Scientist: The target is a DUF1748-domain-containing protein from Agaricomycotina, with this sequence: MVFGRLIHFTFDALAVSTILAGVKKTTGFSPATDLIPDSSIKSITDSYLGAGTTIFDIVSGQVVTSQYFKRS

The starting nanobody, numbered sequentially along its chain, is: QVQLVESGGGLVQAGGSLRLSCAASGRTDSTLFMGWFRRAPGKEREFVATIDLAVGAFYYTDSVKGRFTISRDHAKNTVSLQMNSLRPEDTAVYYCAAAALDPDSPGYELKEYWGQGTRVTVSA

Predicted complex (target, then binder):
């Protein structure tokens, strides 16, 4: 599958970005992507971080409506 | 099922420009990646550029950075490759490709779809 390495990278990058979204919600700290000198790499990084935030919010919404989760 | 149709290939002098287009049809709403690959005579197919549609990230092989630009139409059904500052070594058949989830398969299997290819010839 010729997209294989990109698929693997995308999955891993999304997982890390979703974790970082949770860290941001908990601590208020987020990656300092303005320190990245390459504009292409910065743009890709910002895209993954944004997608991670979206995934985190979707999962959070599913969790709060699920009978298998309770308020702590 | 996704069907891909390329257009825009042709003959151009070195330093010139071409714009390739790829029209996607069928079940396009589960497509995760769309991009361009190329095969030069006697060589293996190589990656050129892709869009990760889920994330909005753009990827290019090193030899085309700064010269080629991949873009997507607002309708999400067309992906284009603007090729500027063309060189003889860019001569190849260019293929549009897509990777999409098949919701009818167990485990949402990811499937690849390919166009027929469009020939780009860059003369010295």
């Amino acid at each position: 599958m010729v997209f294989g390495r990109l698929i693997h990278f995308t999955f891993d990058a999304l997982a890390v970005s979703t974790i970082l979204a949770g860290v941001k919600k908990t601590t208020g700290f987020s990656p300092a992507t303005d320190l990245i000198p390459d504009s292409s790499i910065k743009s890709i990084t910002d895209s993954y971080l944004g997608a991670g935030t979206t995934i985190f919010d979707i999962v959070s919404g599913q969790v709060v409506t699920s009978q298998y989760f309770k308020r702590s | 099922q996704v069907q891909l149709v390329e257009s825009g290939g042709g003959l151009v002098q070195a330093g010139g420009s071409l714009r390739l287009s790829c029209a996607a049809s069928g079940r396009t709403d589960s497509t995760l990646f769309m991009g361009w690959f190329r095969r030069a005579p006697g060589k293996e197919r190589e990656f050129v550029a892709t869009i990760d549609l889920a994330v909005g990230a753009f990827y290019y092989t090193d030899s085309v950075k700064g010269r080629f630009t991949i873009s997507r139409d607002h309708a999400k059904n067309t992906v284009s490759l603007q090729m500027n500052s063309l060189r003889p070594e860019d001569t190849a058949v260019y293929y549009c490709a897509a990777a999409a989830l098949d919701p009818d398969s167990p485990g949402y299997e990811l499937k690849e779809y390919w166009g027929q290819g469009t020939r780009v010839t860059v003369s010295a």

Every structure and effect discussed here is computed, not measured.

What does A54L/G56D/L110Y do to the binder?

Colleague: Predicted affinity increases greatly, and this variant becomes the parent sequence. In CDR2, L54 reaches target F11, where alanine had no stable contact, and D56 makes a backbone hydrogen bond to target S47. In CDR3, L110 lay against target M1 and I7; Y110 covers F3, G4 and I7 and hydrogen bonds to the G4 backbone. Binder L32 gains target F11, although binder E112 loses its hydrogen bonds. Fuller coverage of the hydrophobic helix probably helps, but no single substitution can take the credit.

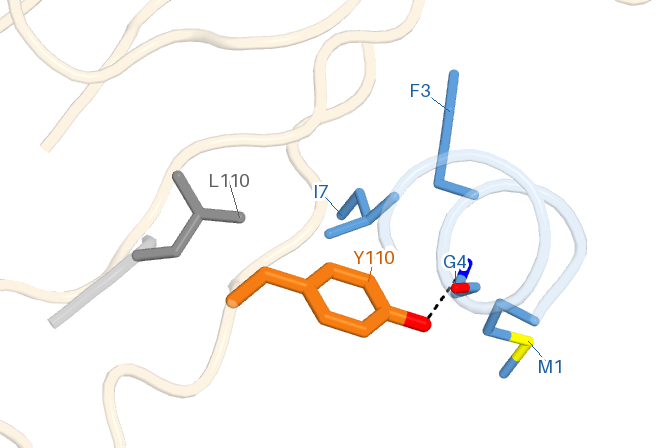
L110Y near target M1, F3, G4 and I7, with the old side chain gray, the new one orange and target residues blue. Each close-up shows one of several predicted models, with close polar atoms joined by dashes; only those that persist from model to model count as bonds in the text.

Scientist: What about A57L/Y59F in CDR2?

Colleague: Predicted affinity decreases. L57 adds contact with target S47, but F59 lacks the hydroxyl that bonded to target Y48 and no longer rests on L6 and I44. Losing that anchor could be the cost, though the bulkier leucine may contribute.

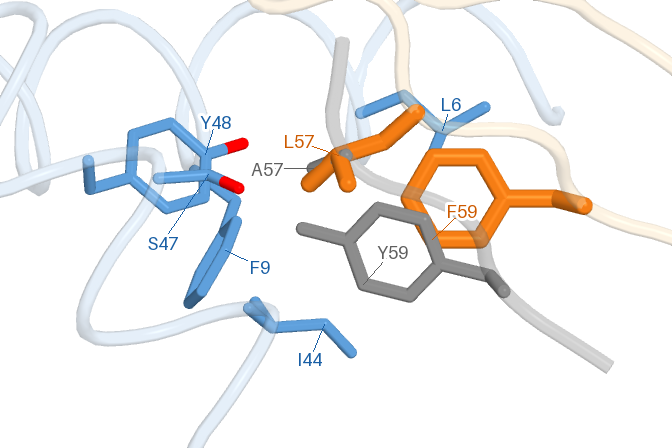
A57L/Y59F beside target L6, I44, S47 and Y48.

Scientist: And F33A alone, in CDR1?

Colleague: The predicted effect is about neutral, so the parent sequence keeps F33. Its ring touches target F3, L6, I7 and T10, whereas alanine reaches only F3. Neighbors may compensate: binder T50 picks up target F3, and binder D52 and L54 settle against target T10.

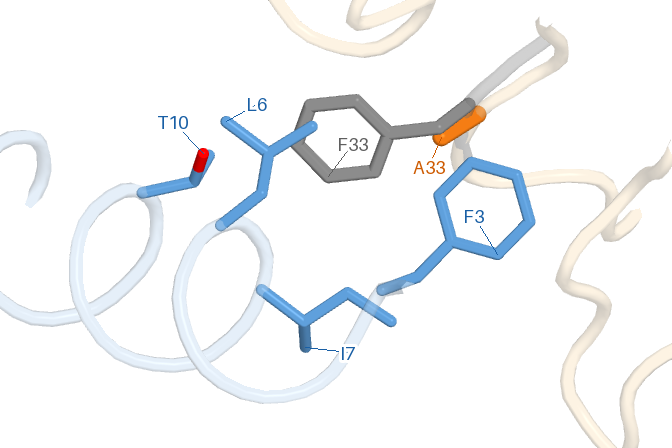
F33A with target F3, L6, I7 and T10.

Scientist: How does F33R/Y110K/E112V fare?

Colleague: The predicted effect is strongly negative. The variant cannot be placed reliably on the target, so its contacts are unknown. In the parent sequence, F33 and Y110 both lie against target F3 and I7, and E112 against M1 and F3. Positive charges plausibly suit that nonpolar surface poorly, but removing the glutamate could matter as much.

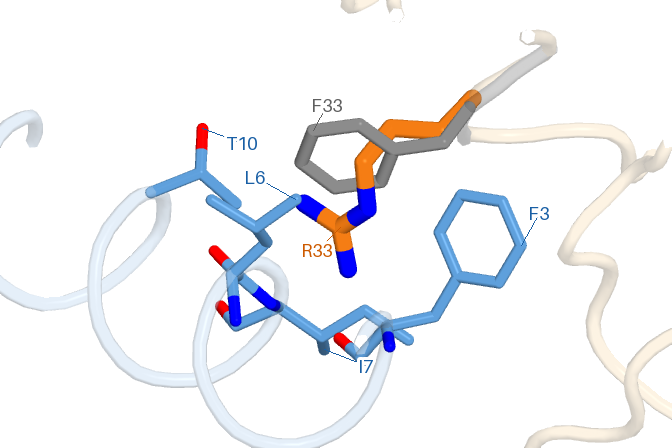
F33R overlaid on the parent's pose, with target F3, L6, I7 and T10.

Scientist: What happens with T50Y/L54N/E112Y?

Colleague: Predicted affinity decreases sharply, with no dependable binding geometry. Binder T50 only grazes target F3 and L6, and a tyrosine may not fit there. Asparagine puts a polar amide where L54 met target F11, and another ring replaces E112 beside target M1 and F3. Any of these could be responsible.

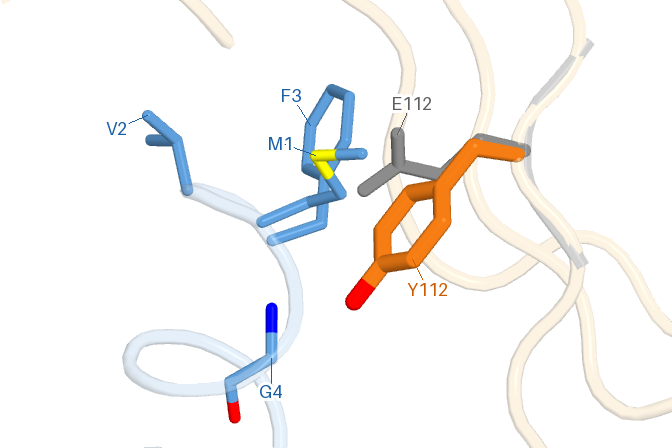
E112Y superimposed on the parent's pose, near target M1, V2, F3 and G4.

Scientist: And A57Q/F58V/E112I?

Colleague: That has a large negative predicted effect, and the arrangement of the complex is uncertain. Binder A57 sits close to target I44 and Y48, where glutamine might be crowded, while F58 hardly reaches I44. Isoleucine puts a branched, nonpolar side chain in place of the flexible glutamate at the target's N-terminus.

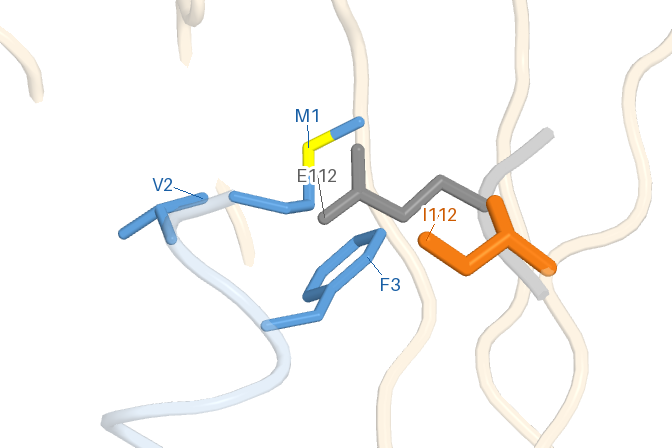
E112I beside target M1, V2 and F3.

Scientist: What does L32I/L54A/V55F give?

Colleague: A steep decrease in predicted affinity, without a trustworthy pose. Binder L32 and L54 both touch target F11 in the parent sequence, and V55 nestles among target L14, Y48 and A51. Shortening L54 probably gives up packing, and phenylalanine may be too big for the valine's niche.

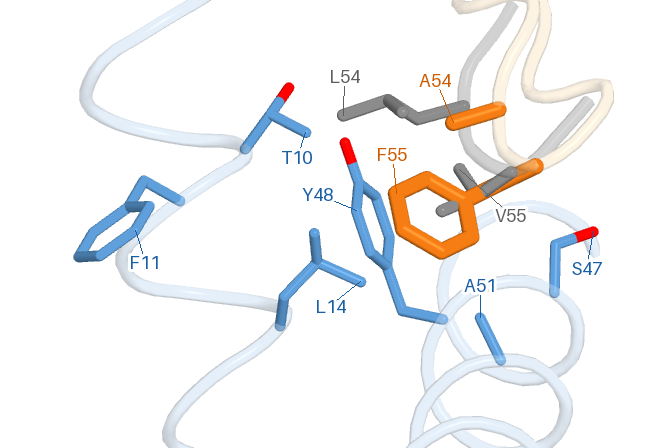
V55F and L54A among target F11, L14, Y48 and A51.

Scientist: How about L32Y/Y59I/A99V?

Colleague: Predicted affinity decreases greatly, and the new contacts cannot be read with confidence. Isoleucine cannot reproduce the hydrogen bond from binder Y59 to target Y48. The other substitutions add bulk where L32 meets target I7 and F11 and where A99, in CDR3, meets target F3, so crowding is also possible.

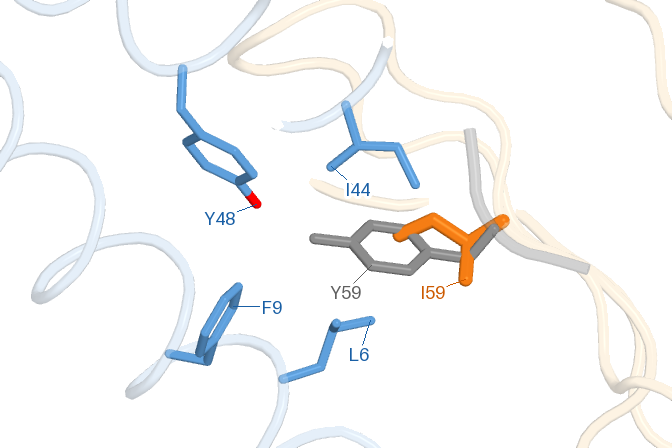
Y59I with target L6, F9, I44 and Y48.

Scientist: What is the effect of Y59F/E112F?

Colleague: The predicted effect is negative. F59 keeps target L6 but loses I44 and the bond to Y48, and F112 keeps target F3 but loses M1. Binder F47 gains target V2, while L54 leaves target F11 and Y110 stops bonding to G4. The new phenyl rings apparently do not make up for the polar side chains they replace.

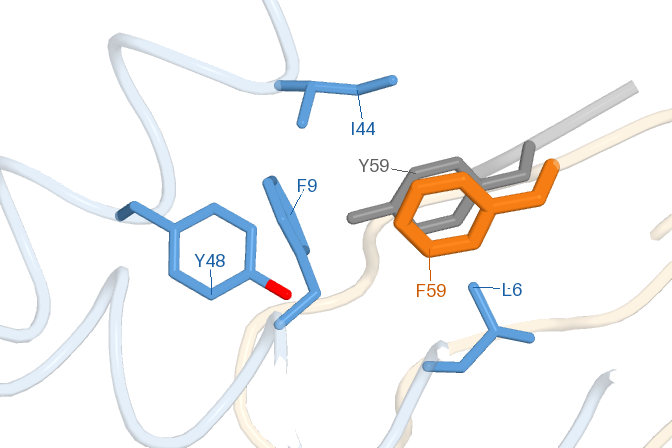
Y59F near target L6, F9, I44 and Y48.

Scientist: And L32D/L54T?

Colleague: Predicted affinity increases, and this is now the parent sequence. The local contacts do not explain it: D32 gives up the leucine's packing against target I7 and F11, and T54 leaves F11 and only brushes T10 and L14. The gain may come from a shift elsewhere, since binder T50 now rests on target F3 and L6 and E112 bonds to the V2 backbone, although Y110 loses target G4.

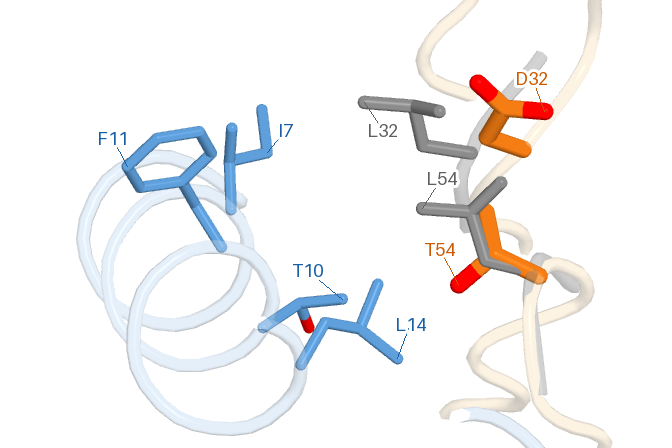
L32D/L54T with target I7, T10, F11 and L14.

Scientist: From there, what does V55F/Y59F do?

Colleague: Its predicted effect is strongly negative, and no reliable complex emerges. Both original residues touch target Y48, V55 by packing and Y59 through a hydrogen bond. Earlier variants containing Y59F lost less, which points toward crowding by F55, though their parent sequence and accompanying substitutions differed.

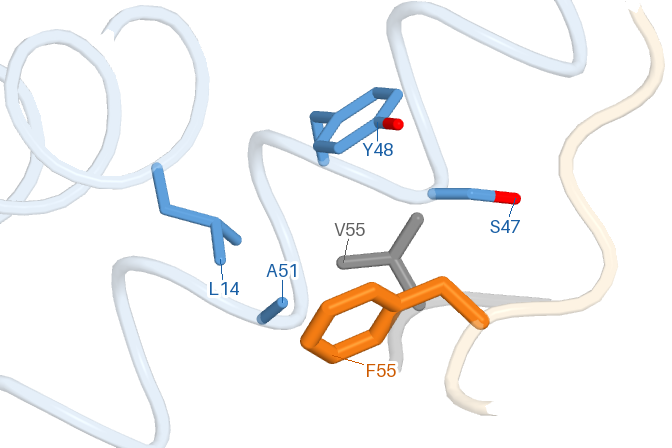
V55F among target L14, S47, Y48 and A51.

Scientist: What about A57G/F58T/E112F?

Colleague: Predicted affinity decreases sharply, leaving the binder's placement unresolved. Glycine removes the methyl group that met target I44 and, together with F58T, may loosen CDR2. In this parent sequence, E112 hydrogen bonds to the backbone of target V2 and F3, which a phenylalanine side chain cannot do.

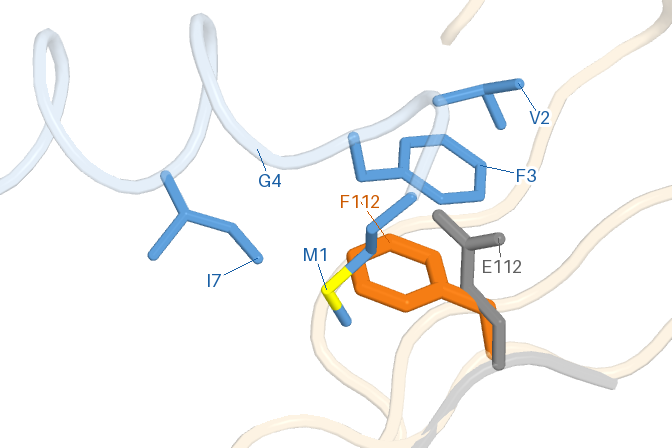
E112F overlaid on the parent's pose, with target M1, V2, F3, G4 and I7.

Scientist: And Y59N/E112R?

Colleague: Again there is a large decrease in predicted affinity, with no credible pose. Asparagine is probably too short to span target L6, I44 and Y48 as Y59 does. Arginine reverses the charge at binder position 112 and offers hydrogen bond donors where the target's backbone amides would need an acceptor.

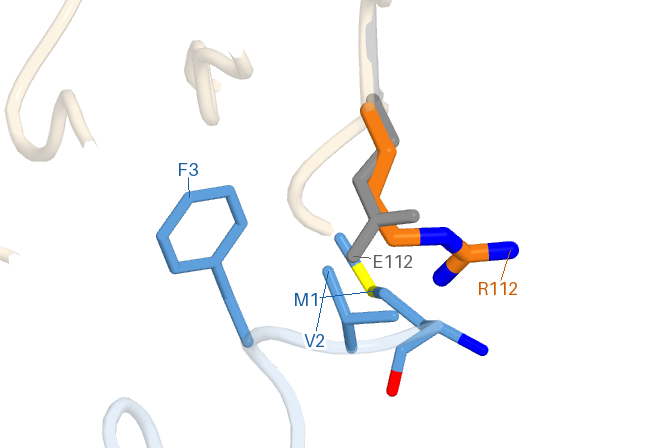
E112R placed on the parent's pose, beside target M1, V2 and F3.

Scientist: How does V55F/Y59F/E112F compare with the parent sequence?

Colleague: The predicted effect is heavily negative, and the geometry stays uncertain. Adding E112F does not rescue V55F/Y59F. This variant removes the groups that bond to target Y48 and the N-terminal backbone while enlarging the residue beside L14 and A51. Even a hydrophobic target seems to need more than extra aromatic rings.

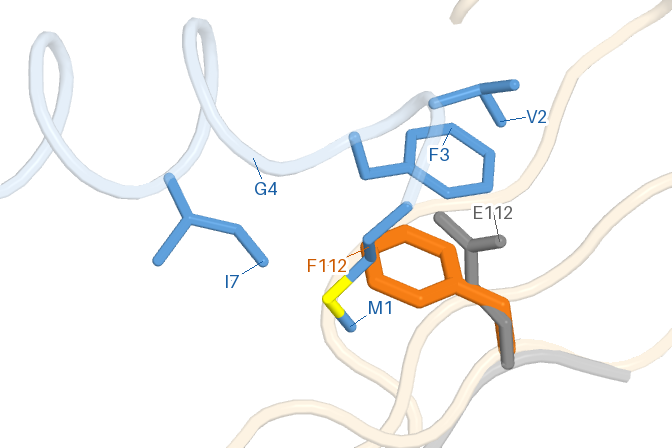
E112F superimposed on the parent's pose, near target M1, V2, F3, G4 and I7.

Scientist: What does Y59P do by itself?

Colleague: Predicted affinity decreases. Proline only skims target I44, losing the tyrosine's contact with L6 and its hydrogen bond to Y48. This single substitution supports a role for Y59, though it cannot separate the ring from the hydroxyl, and proline may also distort the backbone.

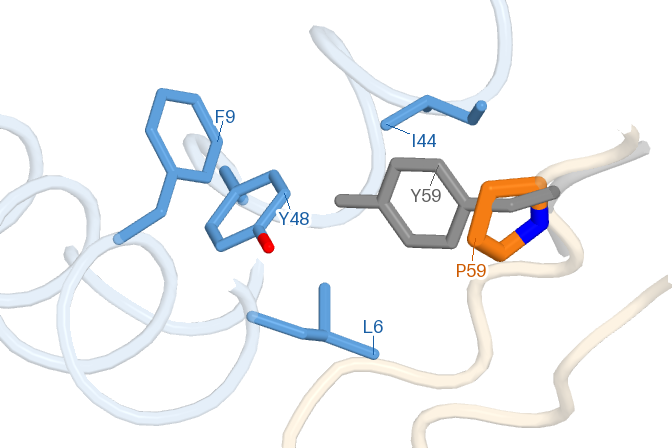
Y59P with target L6, F9, I44 and Y48.

Scientist: And E112L by itself?

Colleague: Predicted affinity decreases greatly, and the binder has no well-defined position. Leucine could offer nonpolar contact to target M1, V2 and F3, but it cannot accept backbone hydrogen bonds. The carboxylate therefore seems important, consistent with every variant that replaces E112. Those bonds may not be its whole contribution, since the first variant improved while losing them.

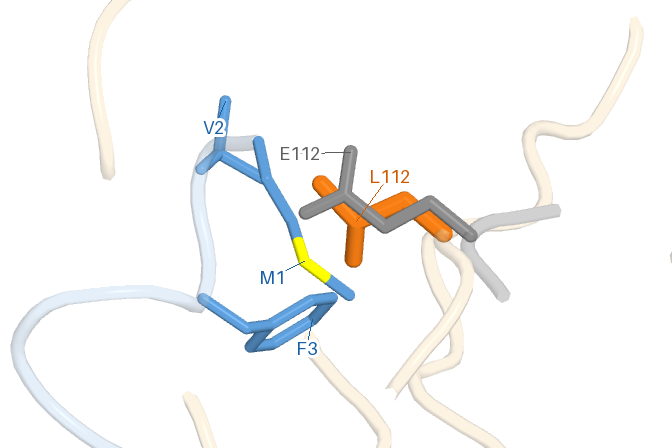
E112L overlaid on the parent's pose, beside target M1, V2 and F3.

Scientist: What happens with D52S/D56R in CDR2?

Colleague: The predicted effect is strongly negative, with no dependable structure to inspect. Binder D52 hydrogen bonds to target T10 and Y48, and serine may be too short to bridge them. D56 makes a backbone bond to target S47, which arginine might retain, but its size and opposite charge could disturb the loop.

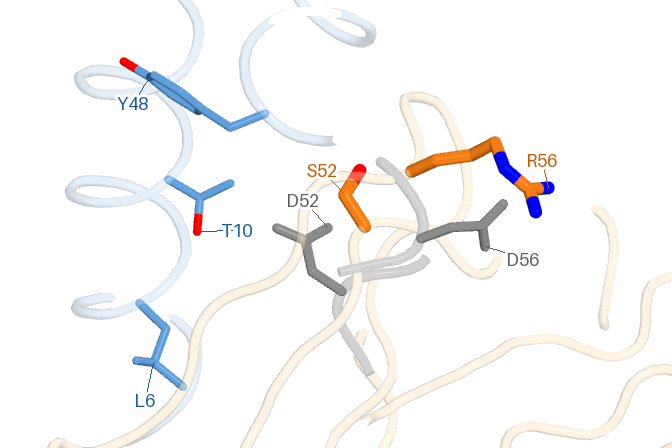
D52S/D56R near target L6, T10 and Y48.

Scientist: And T54L?

Colleague: Predicted affinity increases, and the substitution is kept. Where threonine made only glancing contact, leucine lies against target T10 and F11, and binder Y110 also reaches F11. A longer nonpolar side chain appears to suit that aromatic ring. The earlier gain from L32D/L54T thus traces to D32, despite its lack of stable target contact.

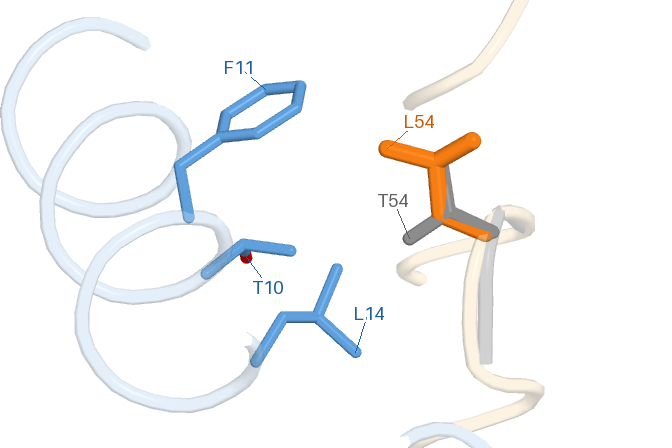
T54L with target T10, F11 and L14.

Scientist: Which design is best overall?

Colleague: The one carrying L32D/A54L/G56D/L110Y. Its predicted affinity is far above that of the start, and its modelled interface is moderately confident. Its sequence is: QVQLVESGGGLVQAGGSLRLSCAASGRTDSTDFMGWFRRAPGKEREFVATIDLLVDAFYYTDSVKGRFTISRDHAKNTVSLQMNSLRPEDTAVYYCAAAALDPDSPGYEYKEYWGQGTRVTVSA

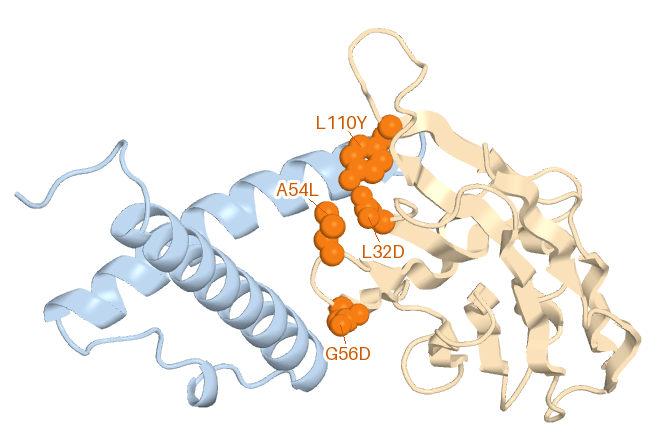
The whole final complex, with the target pale blue, the binder pale orange and side chains that differ from the start as orange spheres.

Scientist: So what does this target want from a binder?

Colleague: The predictions favor nonpolar packing along its helices, held by well-placed polar groups. Single substitutions give the clearest support to binder E112 at the target's N-terminal backbone, Y59 against target L6, I44 and Y48, and L54 beside target F11. Aspartate is preferred to leucine at binder position 32.

Less directly, they favor keeping binder D52 to bond with target T10 and Y48, a compact V55 among target L14, Y48 and A51, Y110 over target I7 and F11, and small residues at binder positions 50, 57 and 99. Binder F33 makes broad contact, yet alanine serves about as well.

They argue against replacing E112 or Y59 and, on the evidence of combined substitutions only, against a ring at position 55 or new positive charges on the binding face.